# Substitutions in a nanobody against an Acidobacteriota mRNA interferase

The target is an mRNA interferase from Acidobacteriota, possibly one domain of the full protein. The site is mostly loops, where exposed hydrophobic side chains lie among charges and backbone polar groups. A binder has to cover the greasy parts without stranding the polar ones.

Target sequence: MATLVGGPPPPPQPWRGEIWFVPFPSDPPGKFERPVVVISPDTRNQHPRADTVLVVPLSTTVRSSPTHITMKPGETGLDYVCDIQAESITTIRKETLRRPRTATRRLGEAQIREIARCVVKALGFLPDGL

Starting nanobody: EVQLVESGGGLVQPGGSLRLSCAASGGTSGNYQMGWFRQAPGKEREFVAAIVWTSGTTAYADSVKGRFTISADNSKNTAYLQMNSLKPEDTAVYYCAKKQDFSPWDWGQGTLVTVSS

Numbering is sequential along each chain, not an antibody scheme. All structures and binding outcomes here are in silico predictions, not measurements. Each mutant is built from the current lead, initially the starting nanobody, and compared with it.

## Mutant 1

The substitutions are V52->G, K99->T and D101->E. In the starting nanobody, V52 of CDR2 rests on target V62 and V81. In CDR3, K99 lies against target Y80 and D101 hydrogen-bonds to target T60.

The mutant comes out far behind in the prediction, with no reliable pose. Glycine removes a hydrophobic side chain and glutamate moves a carboxylate outward, and either could contribute.

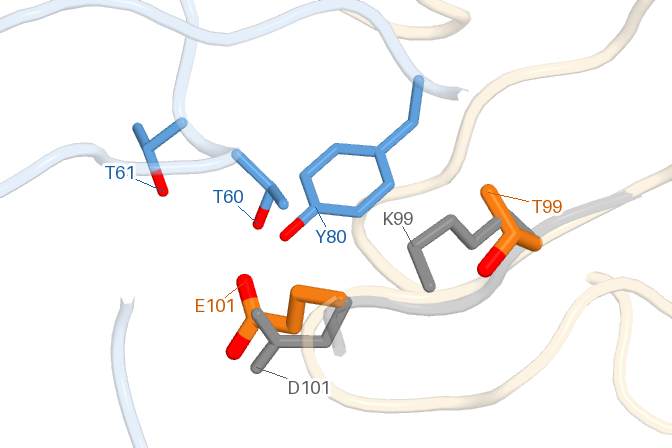
D101->E and K99->T on the lead's pose near target T60, T61 and Y80, with old side chains gray, new ones orange and target residues blue. In every panel, a dashed line is a polar contact in that particular model; some don't hold up in repeat predictions, and the text doesn't count them.

## Mutant 2

S103->R and W105->H both fall in CDR3. S103 has no steady partner, while W105 covers target D79 and Y80 and hydrogen-bonds to D79.

The calculation favors this mutant, which becomes the current lead. R103 lies against target F32, as arginine's long, flat-ended side chain often does with aromatic rings, while H105 only grazes D79 and Y80. Binder P104 also reaches target F32, and framework F37 meets target D79. Binder S55 and T57 loosen from target V62, and the salt bridge from binder D62 to target K72 disappears. Covering F32 may outweigh these losses, though neither substitution is isolated.

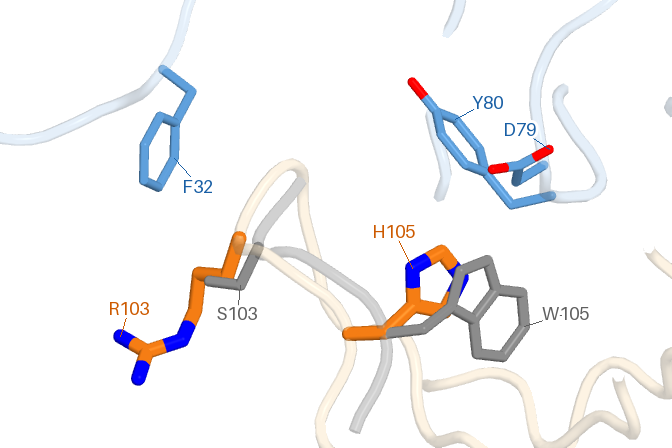
W105->H and S103->R with target F32, D79 and Y80.

## Mutant 3

This mutant combines Q33->L in CDR1 with V52->T and S55->G in CDR2. Q33 hydrogen-bonds to the backbone of target T60 and V81, V52 rests on target V62 and V81, and S55 just brushes V62.

It is strongly disfavored by the calculation, which finds no convincing pose. Leucine cannot make glutamine's hydrogen bonds, and threonine brings a hydroxyl to a greasy contact. Both are plausible costs.

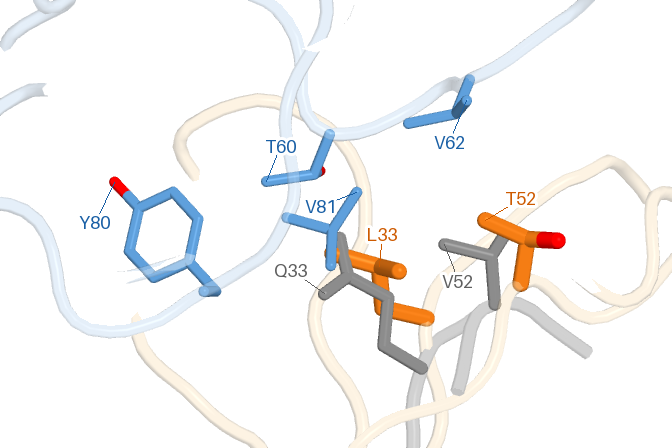
Q33->L and V52->T with target T60, V62, Y80 and V81.

## Mutant 4

T57->N and A59->N alter CDR2, and R103->L alters CDR3. T57 sits at the fringe of target V62, T70 and V81, A59 touches target K72, and R103 covers target F32.

The prediction puts the mutant well behind and leaves its placement uncertain. Asparagine may crowd the space that alanine fills, or leucine may suit F32 less well than arginine.

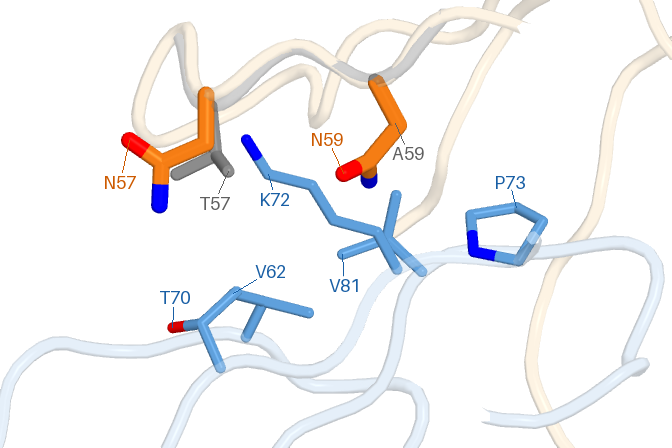
A59->N and T57->N on the lead's pose near target V62, T70, K72, P73 and V81.

## Mutant 5

Q100->K and H105->F are made in CDR3. Q100 has no lasting target contact, and H105 skims target D79 and Y80.

This pair comes out behind in the prediction. F105 settles against D79 and Y80, while K100 finds no partner. Binder N31 gains a hydrogen bond to target T61, and binder S55 and T57 return to target V62, but binder A59 leaves target K72. These mostly added contacts do not explain the setback.

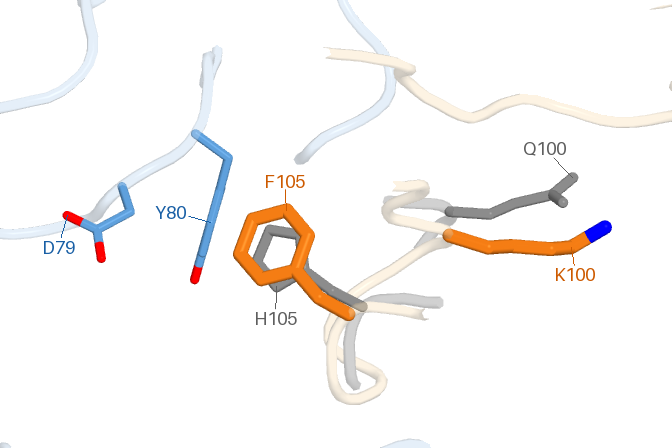
H105->F and Q100->K with target D79 and Y80.

## Mutant 6

Y32->F in CDR1 accompanies K99->G and H105->F. Binder Y32 makes no steady contact, K99 lies on target Y80, and H105 lightly touches target D79 and Y80.

The calculation strongly favors the combination, and it is carried forward as the current lead. F105 presses on D79 and Y80, G99 hardly meets Y80, and binder F32 stays out of contact. Binder Q33 now reaches Y80, framework R45 forms a salt bridge with D79, and binder N31 bonds to the backbone of target T61. Binder P104 leaves target F32.

Removing the lysine may let the target loop nestle closer. Mutant 5 also carries F105, so that ring does not guarantee a gain, and the credit belongs to the set.

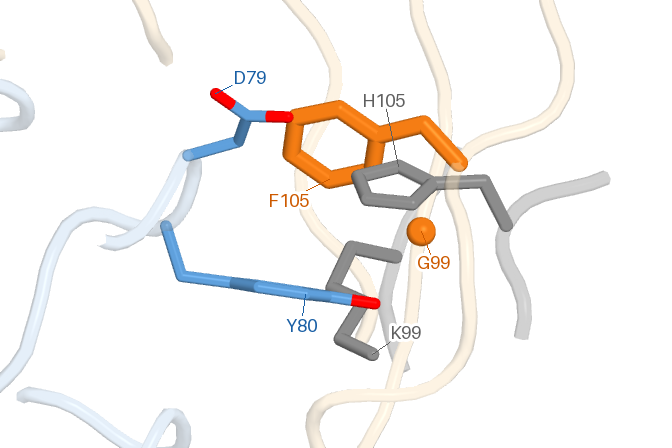
H105->F and K99->G with target D79 and Y80.

## Mutant 7

G99->L and F105->N change two neighbors of target Y80. G99 scarcely touches it, whereas F105 covers both it and target D79.

The mutant falls far behind in the prediction and has no dependable pose. Leucine may occupy room the target needs, while asparagine offers little nonpolar surface to the tyrosine.

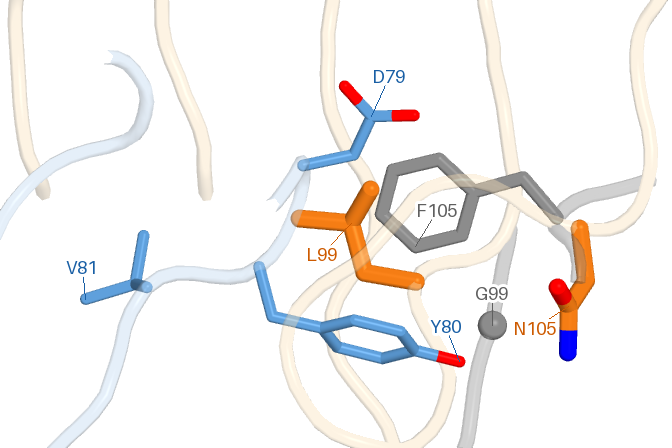
F105->N and G99->L on the lead's pose near target D79, Y80 and V81.

## Mutant 8

The substitutions are A59->S and F102->Y. A59 touches target K72 and V81. F102, in CDR3, sits in a pocket formed by target P35, L58, S59, T60, L78, Y80 and C82.

The calculation heavily disfavors the pair and cannot place the binder with confidence. Each substitution adds only a hydroxyl, which could be costly if buried without a partner or short of room.

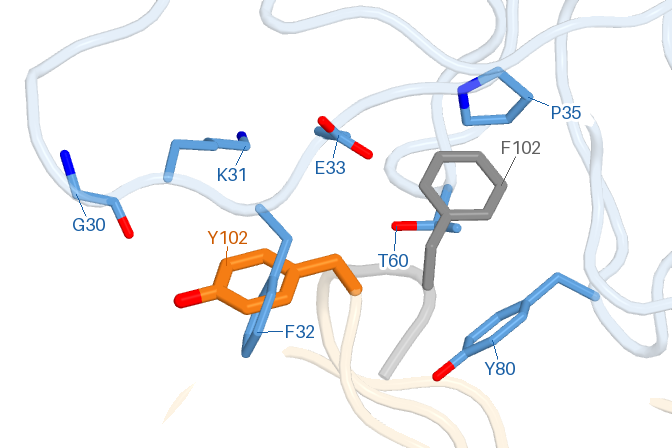
F102->Y on the lead's pose near target F32, P35, T60 and Y80.

## Mutant 9

A50->V in CDR2 is paired with F105->L. A50 grazes target V81, and F105 lies on target D79 and Y80.

The prediction is about level, so the current lead stays. V50 reaches target P73 and V81, and L105 keeps the contacts of F105. An aliphatic side chain apparently serves at 105, although a gain at one position could mask a loss at the other.

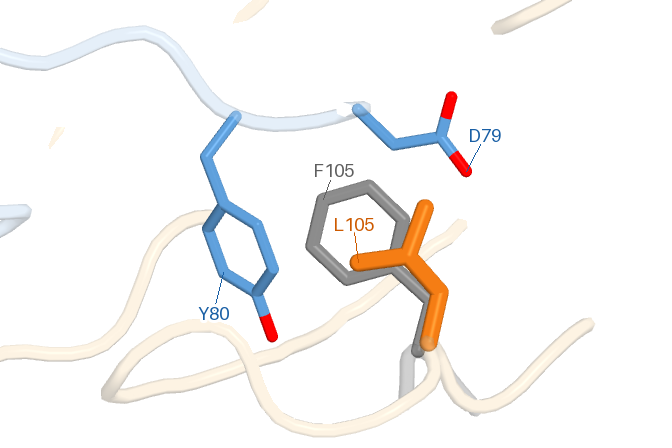
F105->L with target D79 and Y80.

## Mutant 10

N31->Y, T57->V and F102->W change each CDR. N31 hydrogen-bonds to the backbone of target T61, T57 rests on target V62, and F102 fills the pocket beside target Y80.

This mutant trails by a wide margin in the prediction, without a settled pose. The indole may be too large for the pocket, and tyrosine is unlikely to reproduce asparagine's short hydrogen bond.

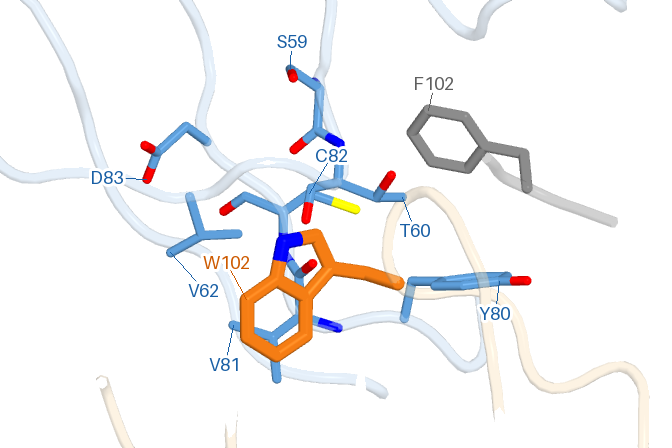
F102->W on the lead's pose near target S59, T60, Y80 and C82.

## Mutant 11

V52->K is combined with F102->V. V52 contacts target V62, and F102 reaches target P35, L58 and L78 within its pocket.

Strongly disfavored by the calculation, the mutant yields no trustworthy pose. Lysine puts a charge at a hydrophobic contact, and valine probably leaves much of the pocket empty.

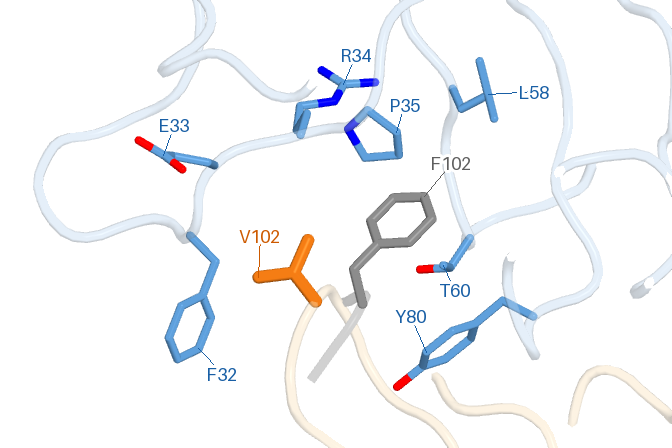
F102->V on the lead's pose near target P35, L58, T60 and Y80.

## Mutant 12

Here the substitutions are N31->H, S55->D and F102->L. N31 and S55 hydrogen-bond to the backbone of target T61 and V62, respectively, and F102 occupies the pocket.

The prediction places it far behind, with its binding geometry unresolved. Leucine keeps the hydrophobicity but lacks the flat ring. Aspartate also cannot donate a hydrogen bond as serine can, so the pocket need not be the only cause.

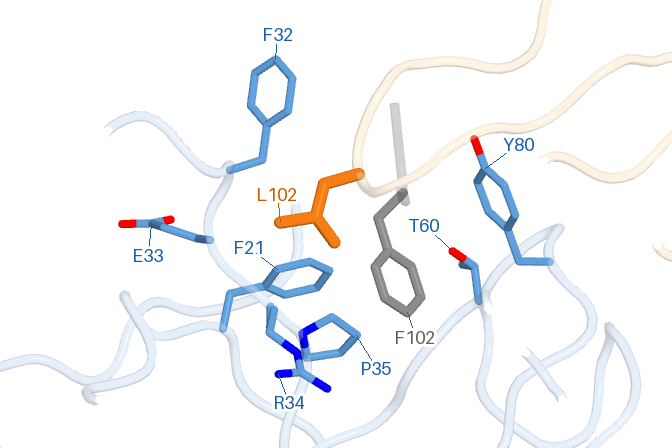
F102->L on the lead's pose near target F32, P35, T60 and Y80.

## Mutant 13

Q100->L and F105->N are made together. The backbone of Q100 hydrogen-bonds to target Y80, and F105 covers target D79 and Y80.

The mutant comes out far behind in the prediction and adopts a different pose. L100 contacts target F21, P35, T60, L78 and Y80, much of the surface F102 uses in the lead, and N105 hydrogen-bonds to T60. The extra hydrophobic side chain may compete for the pocket, encouraging a poorer arrangement.

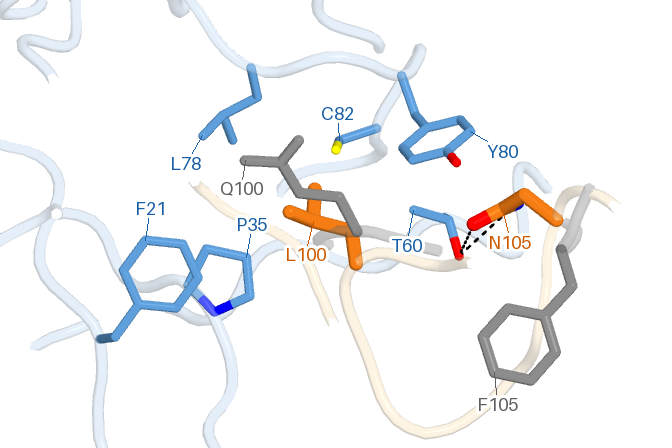
Q100->L and F105->N near target F21, P35, T60, L78 and Y80, with the earlier binder overlaid on the mutant's pose.

## Mutant 14

Q100->R, D101->E and R103->S flank binder F102. The backbones of Q100 and R103 bond to target Y80, and that of D101 to target T60. R103 also covers target F32.

The calculation disfavors this set by a large margin. R100 and E101 make only glancing contacts, S103 keeps its backbone bond but leaves F32, and binder N31 loses target T61. Side chains here may help hold CDR3 in shape for its backbone hydrogen bonds.

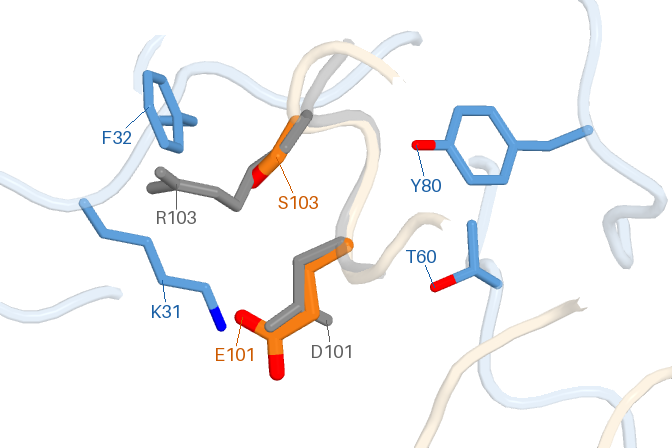
D101->E and R103->S with target K31, F32, T60 and Y80.

## Mutant 15

This mutant carries G99->Y and F105->P. G99 is barely within reach of target Y80, while F105 rests on it and on target D79.

It lands far behind in the prediction, and no clear pose emerges. Tyrosine adds bulk and proline restricts the backbone, so either could distort CDR3.

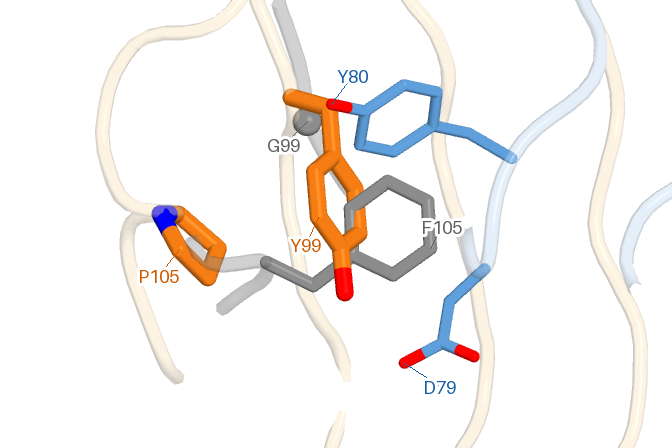
G99->Y and F105->P with target D79 and Y80.

## Mutant 16

G99->R and Q100->D introduce adjacent charges. G99 brushes target Y80, to which Q100 makes a backbone hydrogen bond.

The pair is sharply disfavored by the calculation, and the pose is uncertain. Arginine restores a long cationic side chain like the starting lysine and may crowd Y80, although the aspartate could also be responsible.

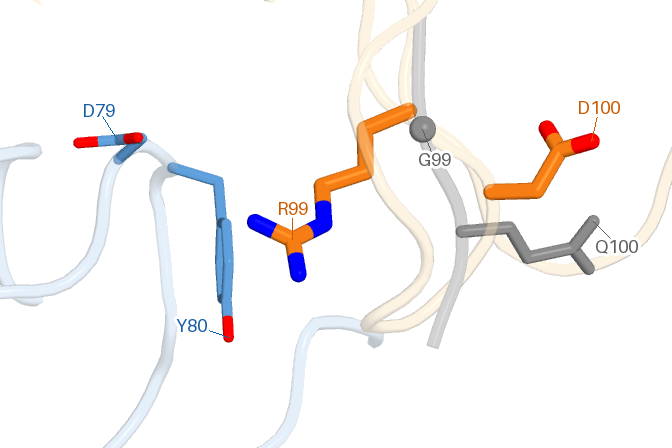
G99->R and Q100->D with target D79 and Y80.

## Mutant 17

G99->L is paired with F105->W. G99 makes minimal contact with target Y80, and F105 lies across target D79 and Y80.

The prediction leaves this mutant far behind. L99 touches target T60 and Y80, and W105 covers D79 and Y80 while hydrogen-bonding to D79. However, binder Q33 loses Y80, and framework F37 and R45 both lose D79. The larger side chains seem to gain their own contacts by holding the target away from the rest of the binder.

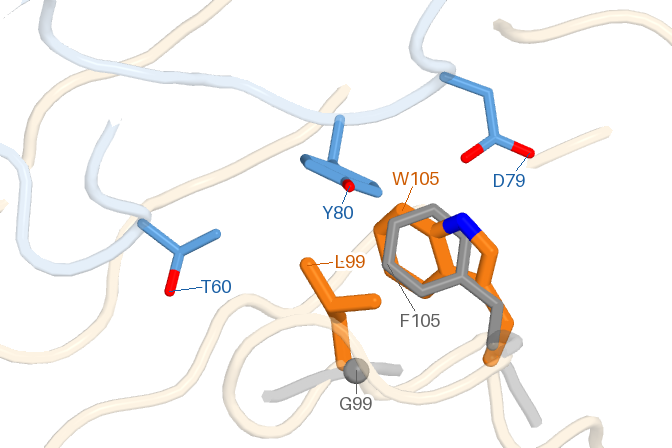
F105->W and G99->L with target T60, D79 and Y80.

## Mutant 18

The substitutions are V52->I, D101->K and F105->N. V52 rests on target V62, the backbone of D101 bonds to target T60, and F105 covers target D79 and Y80.

The calculation strongly disfavors the mutant and offers no firm pose. The charge reversal near target K31 may hurt, as may the loss of nonpolar cover at 105.

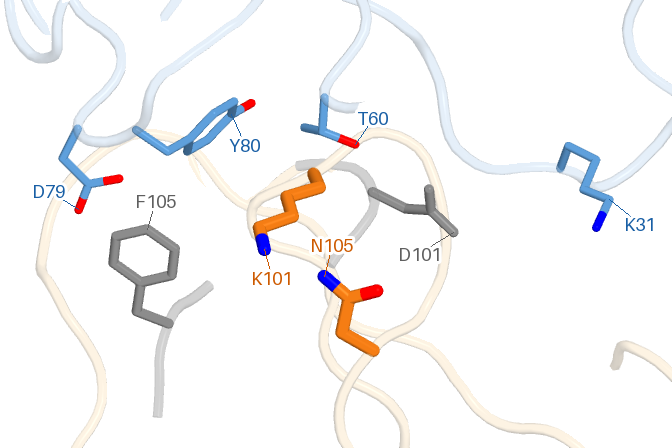
D101->K and F105->N on the lead's pose near target K31, T60, D79 and Y80.

## The resulting design

Mutant 6 is the best overall, differing from the start by Y32->F, K99->G, S103->R and W105->F. It comes out far ahead of the start in the prediction, and its modelled interface is moderately confident.

Final nanobody: EVQLVESGGGLVQPGGSLRLSCAASGGTSGNFQMGWFRQAPGKEREFVAAIVWTSGTTAYADSVKGRFTISADNSKNTAYLQMNSLKPEDTAVYYCAKGQDFRPFDWGQGTLVTVSS

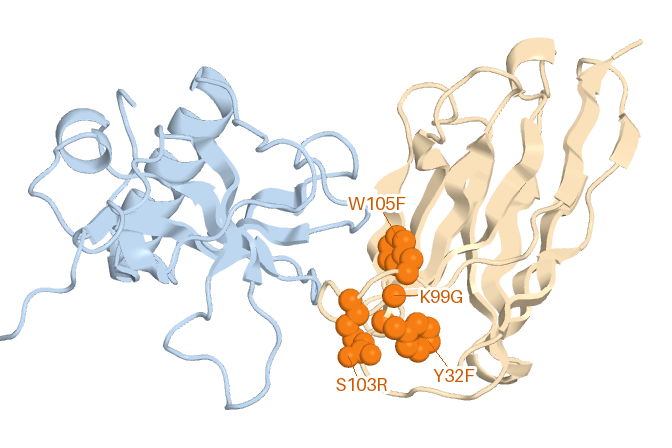
The final complex, with the target pale blue, the binder pale orange and side chains that differ from the start as orange spheres.

## What this target wants

The predictions favor a CDR3 fitted closely around target Y80. Binder F102 fills the neighboring pocket, R103 covers target F32, and the backbone at binder 100, 101 and 103 hydrogen-bonds to target Y80 and T60. Glycine at 99 with a medium-sized hydrophobe at 105, phenylalanine or possibly leucine, appears to leave room for framework F37 and R45 to reach target D79.

Around this core, the favored design uses the amides of binder N31 and Q33 and the hydroxyl of S55 to bond to target backbone. Compact binder V52, T57 and A59 meet target V62, V81 and K72, while framework F47 covers target P73 and framework D62 pairs with K72.

The predictions argue against replacing F102, adding bulk at 99, placing asparagine or proline at 105, or changing V52, Q100 or D101. These warnings all come from combined substitutions, so they describe patterns rather than isolated effects.